# Tuning an antibody Fv against a Bacillaceae acyl-CoA thioester hydrolase

Target, acyl-CoA thioester hydrolase from Bacillaceae (possibly a single domain): MDVKVRVAETDMLGHVNNSSYFIYMEETRLDFLQKLGMEVHSDDYMIVLASAKCDFVRQGYYGQTLEINTIVKRIGRTSFTLVNEISDKESGDLIANGEVIIVYFDIAKQKPAELPESFKAPLQEHLDPA

Starting Fv (H: heavy, L: light, each numbered sequentially; target residues have no prefix): VH: EVQLVESGGGLVQPGGSLRLSCAASGFTVSSYIMHWVRQAPGKGLEWVGALLQGGETFYNSNLKSRFTISRDTSKNTVYLQMNSLRAEDTAVYYCARMEDDGSGIRLAYWGQGTLVTVSS VL: DIQMTQSPSSLSASVGDRVTITCRASESVDNEVSWYQQKPGKAPKLLIYNANKLQSGVPSRFSGSGSGTDFTLTISSLQPEDFATYYCKQGDFGSITFGQGTKVEIK

The predicted pose of the binder on its target:
């Protein structure tokens, strides 16, 4: 997924705010899950963000196009871990690296539920081989 | 260095309330998923609950109505509020930090525990 | 809830022995099992996670195996410092359960 950096996402020096990277990761995550056929919210189940981390490696700048790659790092019984590698599309330089833990939650029972096989299989196709 | 120190344990009457603290150093509690685990004297380990990074909580279903996990980020401390205490709640209470560094999810860091005794 | 049943509940062994402890889940937990060592008066210490991955700093004589419902912790050559109680655990969130424990005693 590509993101073009806007002025509102930068500080007075044209540097991307750290908080903006979390927004880029969230948008990319929702797009990724939608493409896998997973609804972020339904009447029966919901996706809960259990943890989010981001390492800021290099400065991002106004006018850059950022390339965000999503990697499935782990698939558990009721949760999975995604990594977002954020790079400058033009140079290939790593800008930021994010990691999130997502929980599949049963609304009626108010607890985590087992990931459906229909969801595990697409996640497996994106699992980091190394 | 990562350290977790539980406190606030002691003797309490049945039906009473007690708040345990887990003071953290070497990391920010709001950046990790934090757990409470208890152990009755001479017995095994029992999971109490978890506080997710975003503030959501999950509990052992047998304890949910009486126990509440929270945090105060300004004090870098996780709390366990225990209400309507019973003799069976007598245990050492541990806090633990969940790890995920790409290898897998695990409870790698534990405090030394604080003893709660519920007795007349 | 998923139940974790450990076997045996206790055992006695000599230094140098191979020790095997098993844990059975009441339903499949994939590979979401971890193993902990606890010495008297101390907090649990993580040994193995994801069924077979060795935690950093844990001696290589400890190993884990299994998937689905049946899991095993093995100590290849028992040392004096391995006298302890061992617990298996399933789950990451909301449905975490421990086995009842296996006490390992030196003969």
């Amino acid at each position: 997924m590509d993101v073009k950096v806007r002025v509102a996402e930068t500080d007075m020096l044209g540097h991307v705010n750290n908080s903006s990277y979390f927004i880029y990761m969230e948008e990319t995550r929702l797009d990724f899950l939608q493409k896998l056929g997973m609804e972020v919210h339904s009447d029966d189940y919901m996706i809960v963000l259990a943890s989010a981390k981001c390492d800021f490696v290099r400065q991002g700048y106004y006018g850059q196009t950022l390339e965000i790659n999503t990697i499935v790092k782990r698939i558990g019984r009721t949760s999975f871990t995604l990594v977002n590698e954020i790079s400058d599309k033009e140079s290939g330089d790593l800008i930021a690296n994010g990691e999130v833990i997502i929980v599949y939650f049963d609304i009626a029972k108010q607890k985590p539920a087992e990931l459906p096989e229909s969801f595990k299989a697409p996640l497996q196709e994106h699992l980091d081989p190394a | 260095e990562v350290q977790l120190v539980e406190s606030g344990g002691g003797l309490v009457q049945p039906g009473g309330s007690l708040r345990l603290s887990c003071a953290a150093s070497g990391f920010t509690v709001s950046s990790y998923i934090m757990h409470w685990v208890r152990q009755a004297p001479g017995k095994g380990l029992e999971w109490v609950g978890a506080l997710l990074q975003g503030g959501e909580t999950f509990y052992n279903s047998n304890l949910k109505s009486r126990f509440t996990i929270s945090r105060d980020t300004s004090k870098n401390t996780v709390y366990l509020q225990m209400n309507s205490l019973r003799a069976e709640d007598t245990a050492v209470y541990y806090c633990a930090r969940m790890e995920d560094d790409g290898s897998g999810i695990r409870l790698a860091y534990w405090g030394q525990g604080t003893l709660v005794t519920v007795s007349s | 809830d998923i139940q974790m049943t450990q076997s045996p509940s206790s055992l006695s062994a000599s230094v140098g022995d191979r020790v095997t402890i098993t844990c059975r889940a009441s339903e499949s937990v994939d590979n979401e099992v971890s193993w902990y060592q606890q010495k008297p008066g101390k907090a649990p210490k993580l040994l193995i996670y994801n069924a077979n991955k060795l935690q950093s700093g844990v001696p290589s004589r400890f190993s884990g195996s299994g998937s689905g419902t049946d899991f095993t912790l093995t100590i290849s050559s028992l040392q004096p410092e391995d006298f302890a109680t061992y617990y298996c655990k399933q789950g990451d969130f909301g449905s975490i359960t421990f086995g009842q424990g296996t006490k390992v005693e030196i003969k």

All structures and binding effects here were computed, and none was measured in an experiment.

## 1. H:D100S

H:D100 in CDR-H3 hydrogen-bonded to T81 and rested against I101, with its carboxylate close to that of E99. The serine variant came out ahead in the prediction and became the running best. H:S100 made a backbone hydrogen bond to K53, while L:E32 lost its salt bridge to R74. Relieving the repulsion from E99 probably outweighed the lost contacts.

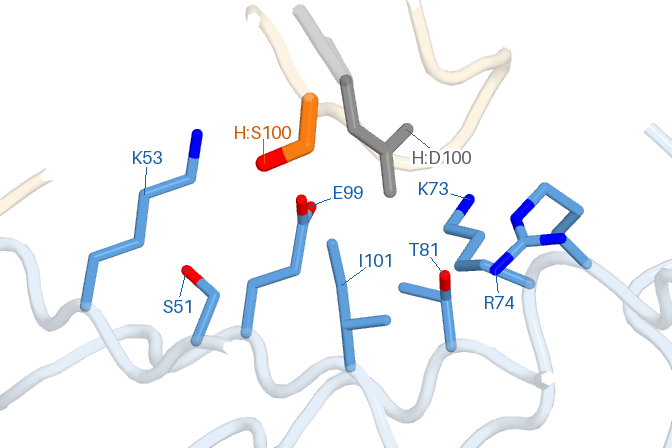
H:D100S near K53, T81, E99 and I101, with the old side chain gray, the new one orange and target residues blue. Dashes in these pictures mark polar contacts in a single prediction; a bond that most other predictions lack is treated as absent in the text.

## 2. L:S95T

In the running best, L:S95 of CDR-L3 had no lasting contact with the target. Predicted binding was essentially unchanged, so serine stayed. Threonine found no partner either. Elsewhere, L:F93 gained a backbone hydrogen bond to T78 and H:I105 lost touch with I101.

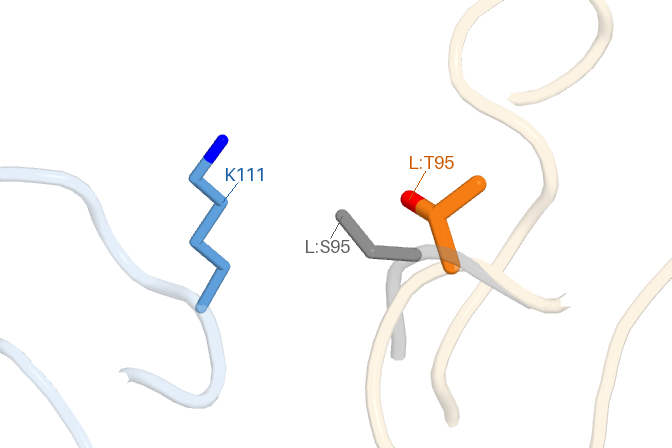
L:S95T shown with K111.

## 3. H:D101N and L:F93W

H:D101 in CDR-H3 only grazed K53 and E99, whereas L:F93 in CDR-L3 lay against A50, S79, I101 and V103. The pair ranked far worse and was dropped. No reliable binding arrangement emerged. Tryptophan may have been too large for that mostly nonpolar patch, but neither change was tested alone.

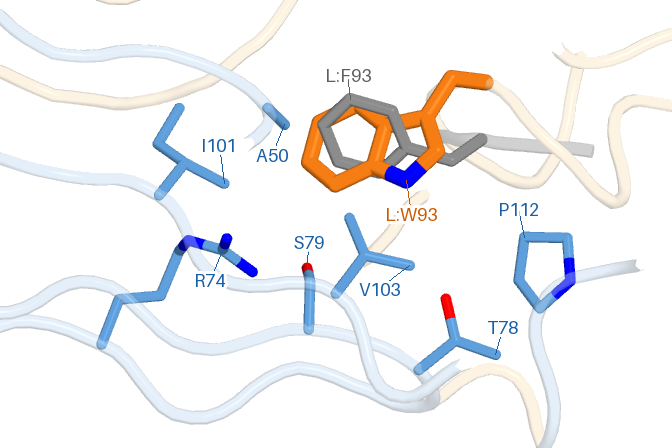
L:F93W among A50, S79, I101 and V103.

## 4. L:E32I

L:E32 in CDR-L1 leaned on the target loop at G76 and R77 and hydrogen-bonded to the R77 backbone. Isoleucine was predicted to bind worse and was not kept. It made no stable contact, and H:I105 left I101, although L:I2 reached R77 and L:D92 hydrogen-bonded to S79. The loop likely needs a polar partner here.

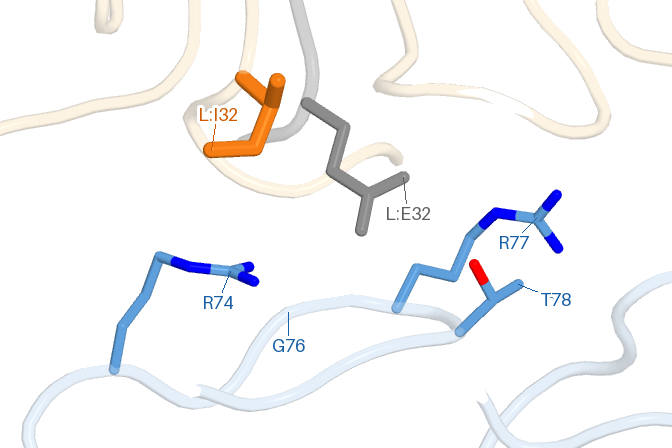
L:E32I beside R74, G76, R77 and T78.

## 5. H:Q53F and H:G102Y

H:Q53 in CDR-H2 ran along a target strand, pairing backbone to backbone with A50 and hydrogen-bonding to S51 and the A52 backbone. H:G102 in CDR-H3 just brushed K73 and E99. Predicted binding was sharply reduced, and both changes were discarded. The complex could not be modelled with confidence. Losing the glutamine's amide is a plausible cause, though the tyrosine could also have contributed.

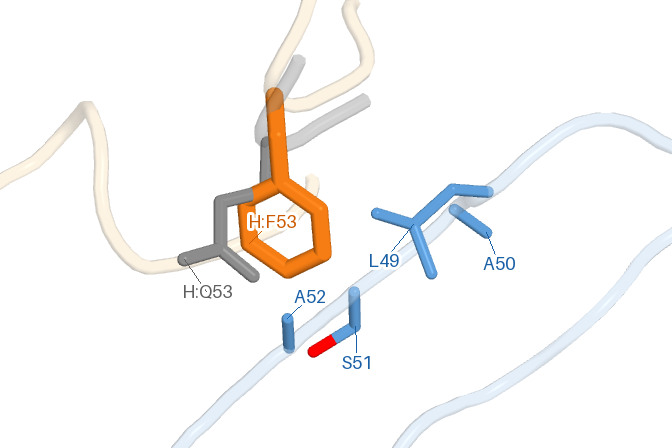
H:Q53F beside L49 to A52, with the variant overlaid on the earlier design's pose.

## 6. L:D30E and L:E32I

L:D30 in CDR-L1 formed a salt bridge with the helix residue K120 while sitting near the like-charged E114, and L:E32 held the G76–R77 loop. This variant fell far behind in the prediction and was set aside. Its placement on the target was uncertain. Since L:E32I alone had cost less, lengthening L:D30 may have added to the damage despite preserving the charge.

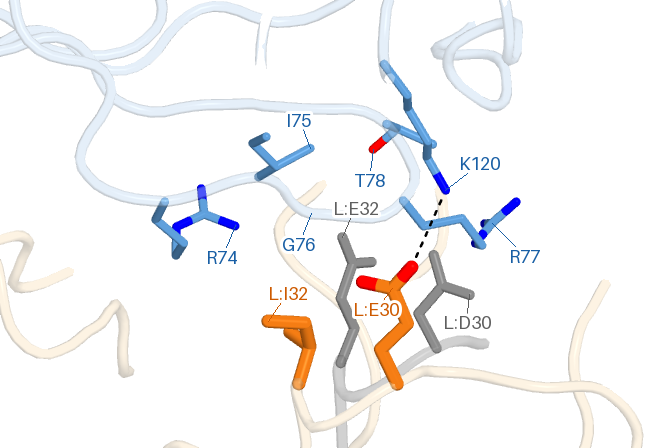
L:D30E and L:E32I with G76, R77 and K120.

## 7. H:G54D

H:G54 in CDR-H2 made only glancing contact with A50. With aspartate the design ranked far worse, so glycine remained. No dependable pose was found. Beside the strand pairing of H:Q53, there may be no room for a charged side chain, or the loop may need backbone angles that favor glycine.

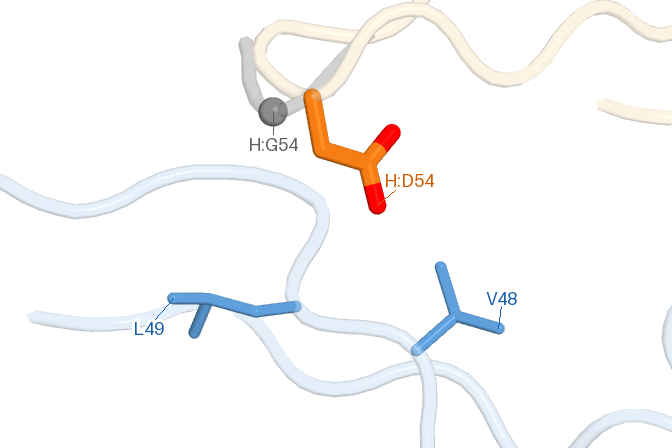
H:G54D next to V48 and L49.

## 8. H:F58N

The ring of H:F58 in CDR-H2 covered V103, F105 and P112. Asparagine was predicted to bind much worse and was rejected. The model gave no convincing complex, probably because a small polar amide cannot replace an aromatic ring on such a hydrophobic surface.

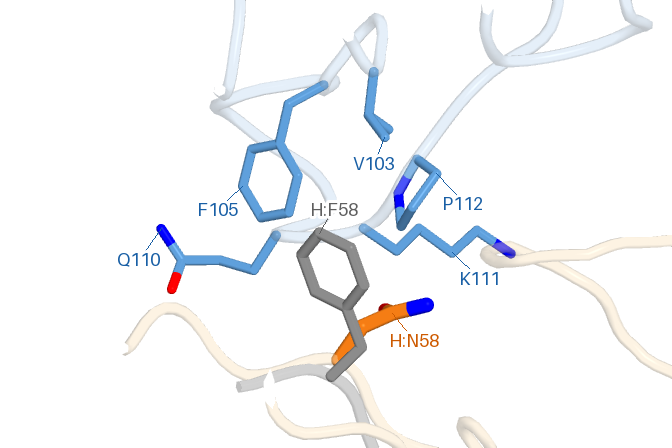
H:F58N facing V103, F105 and P112.

## 9. H:I33E

H:I33 in CDR-H1 sat against A50 and S51. The glutamate variant came out far behind in the prediction, leaving the running best as it was. It had no well-defined binding mode. Burying a charge against these small, uncharged residues was probably costly.

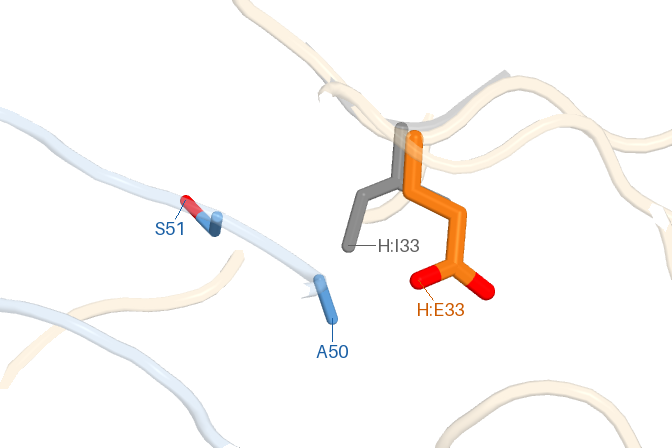
H:I33E beside A50 and S51.

## 10. L:D92A and L:F93Y

In CDR-L3, L:D92 lightly touched R74, and L:F93 occupied the patch of A50, S79, I101 and V103. Predicted binding was greatly reduced, and neither change went forward. The Fv could not be placed reliably. Removing an acid near R74 or pushing a hydroxyl into the patch could each explain this.

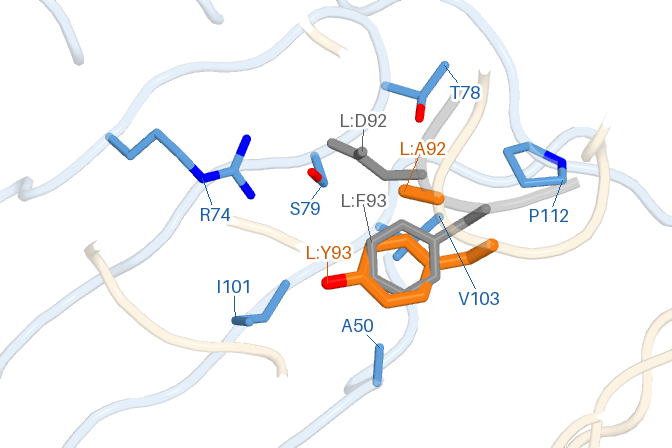
L:F93Y and L:D92A with A50, R74, S79, I101 and V103.

## 11. H:I33V

This change took one methyl group from H:I33, which still rested on A50 and S51. It ranked better and became the running best. Valine only skimmed those residues, so added contact does not explain the gain. A smaller side chain that stayed nonpolar may have let the neighboring loops settle more comfortably.

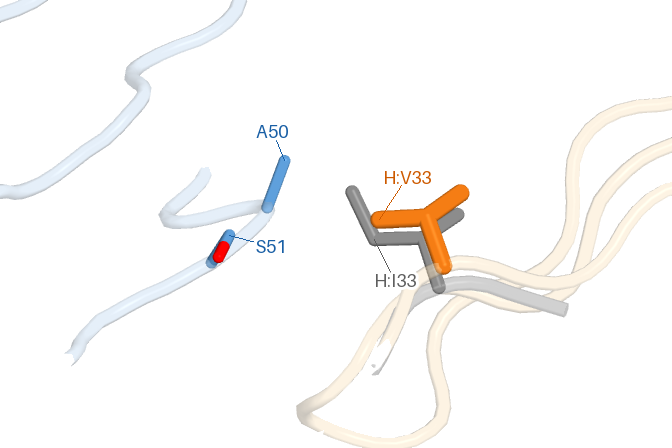
H:I33V with A50 and S51.

## 12. H:G102S and L:F93M

H:G102 was in slight contact with K73, R74 and E99, and L:F93 still lay on A50, S79, I101 and V103. The combination was predicted to bind worse and was not adopted. Serine grazed only K73, while methionine kept the nonpolar contacts but lost S79. A flexible chain may fill the patch less well than a ring, although the serine's share is unknown.

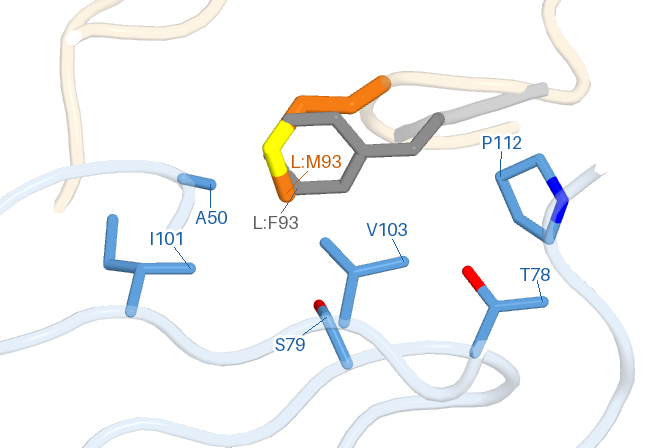
L:F93M against A50, S79, I101 and V103.

## 13. L:N31D and L:S95D

L:N31 in CDR-L1 had no persistent target contact, and L:S95 merely brushed R77. Predicted binding was improved, and both changes entered the running best. L:D31 formed a salt bridge with R74, and L:D95 formed one with K111. L:F93 gained a backbone hydrogen bond to T78 and contact with P112, while H:I105 lost R74. Pairing acids with these basic residues likely helped, but neither change can be credited separately.

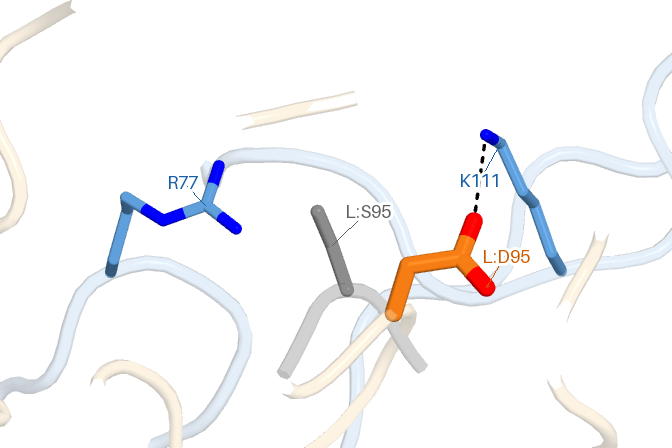
L:S95D with R77 and K111.

## 14. H:G102W

H:G102 remained at the fringe of K73 and E99. Tryptophan came out behind in the prediction, so glycine was retained. The indole lay against K73, but L:F93 lost its hydrogen bond to T78 and L:E27 came near the like-charged E114. The extra bulk may have shifted the Fv at the light chain's expense.

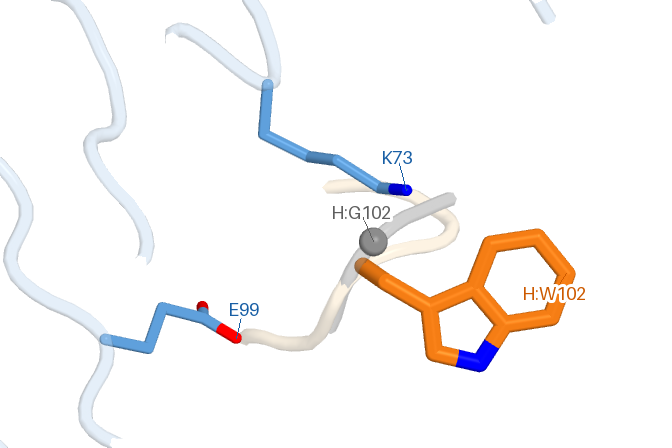
H:G102W near K73 and E99.

## 15. L:E32L

L:E32 still touched G76 and R77 and hydrogen-bonded to the R77 backbone. Leucine ranked worse and was dropped. It settled against R74, while L:D30 took over the G76 contact and the R77 hydrogen bond. The L:D30–K120 and L:D31–R74 salt bridges disappeared, as did the L:F93 contact with P112, and L:E27 approached E114. As with isoleucine, a hydrocarbon seemed unable to replace glutamate's grip on the loop.

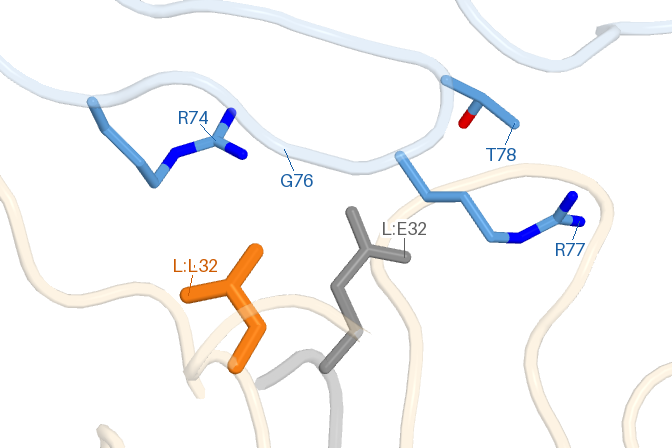
L:E32L beside R74, G76, R77 and T78.

## 16. L:G94Y

L:G94 in CDR-L3 had only marginal contact with P112. The tyrosine variant was predicted to bind far worse and was not kept. Its ring reached K111 and P112, but neighboring L:F93 lost both its T78 hydrogen bond and its contact with P112. The new side chain probably disturbed the loop that positions L:F93.

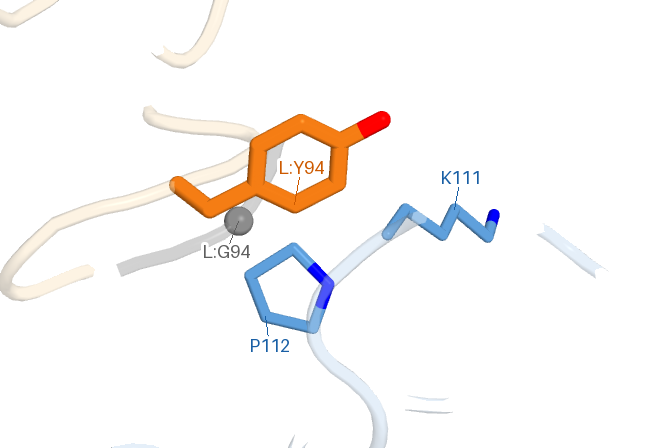
L:G94Y against K111 and P112.

## The resulting design

The overall best carried H:I33V, H:D100S, L:N31D and L:S95D. It came out far ahead of the starting Fv in the prediction, with a confidently modelled interface.

Its sequence: VH: EVQLVESGGGLVQPGGSLRLSCAASGFTVSSYVMHWVRQAPGKGLEWVGALLQGGETFYNSNLKSRFTISRDTSKNTVYLQMNSLRAEDTAVYYCARMESDGSGIRLAYWGQGTLVTVSS VL: DIQMTQSPSSLSASVGDRVTITCRASESVDDEVSWYQQKPGKAPKLLIYNANKLQSGVPSRFSGSGSGTDFTLTISSLQPEDFATYYCKQGDFGDITFGQGTKVEIK

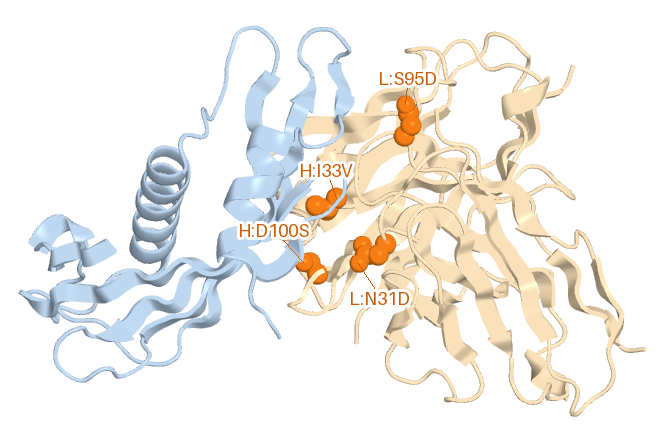
The whole final complex, with the target pale blue, the binder pale orange and side chains that differ from the start as orange spheres.

## What this target wants from a binder

On the target's sheet, the predictions favor nonpolar cover: H:F58 over V103, F105 and P112, and L:F93 over A50, I101 and V103, supported by H:L52 and H:I105. Every replacement of L:F93 ranked worse, though always alongside another change. The A50–A52 strand was matched by the hydrogen bonds of H:Q53, with a small nonpolar valine preferred at H:33.

Around the basic residues, the predictions favor acids: L:D30 for K120, L:D31 and L:D92 for R74, L:D95 for K111, and L:E32 for the R77 backbone. Near the acidic E99 they favor neutral H:S100, which hydrogen-bonded to both E99 and K53 in the final model.

They disfavor acids at H:33, H:54 and H:100, a small polar residue at H:58, aliphatic residues at L:32, and large rings in place of the glycines at H:102 and L:94, where new contacts came at the cost of existing ones.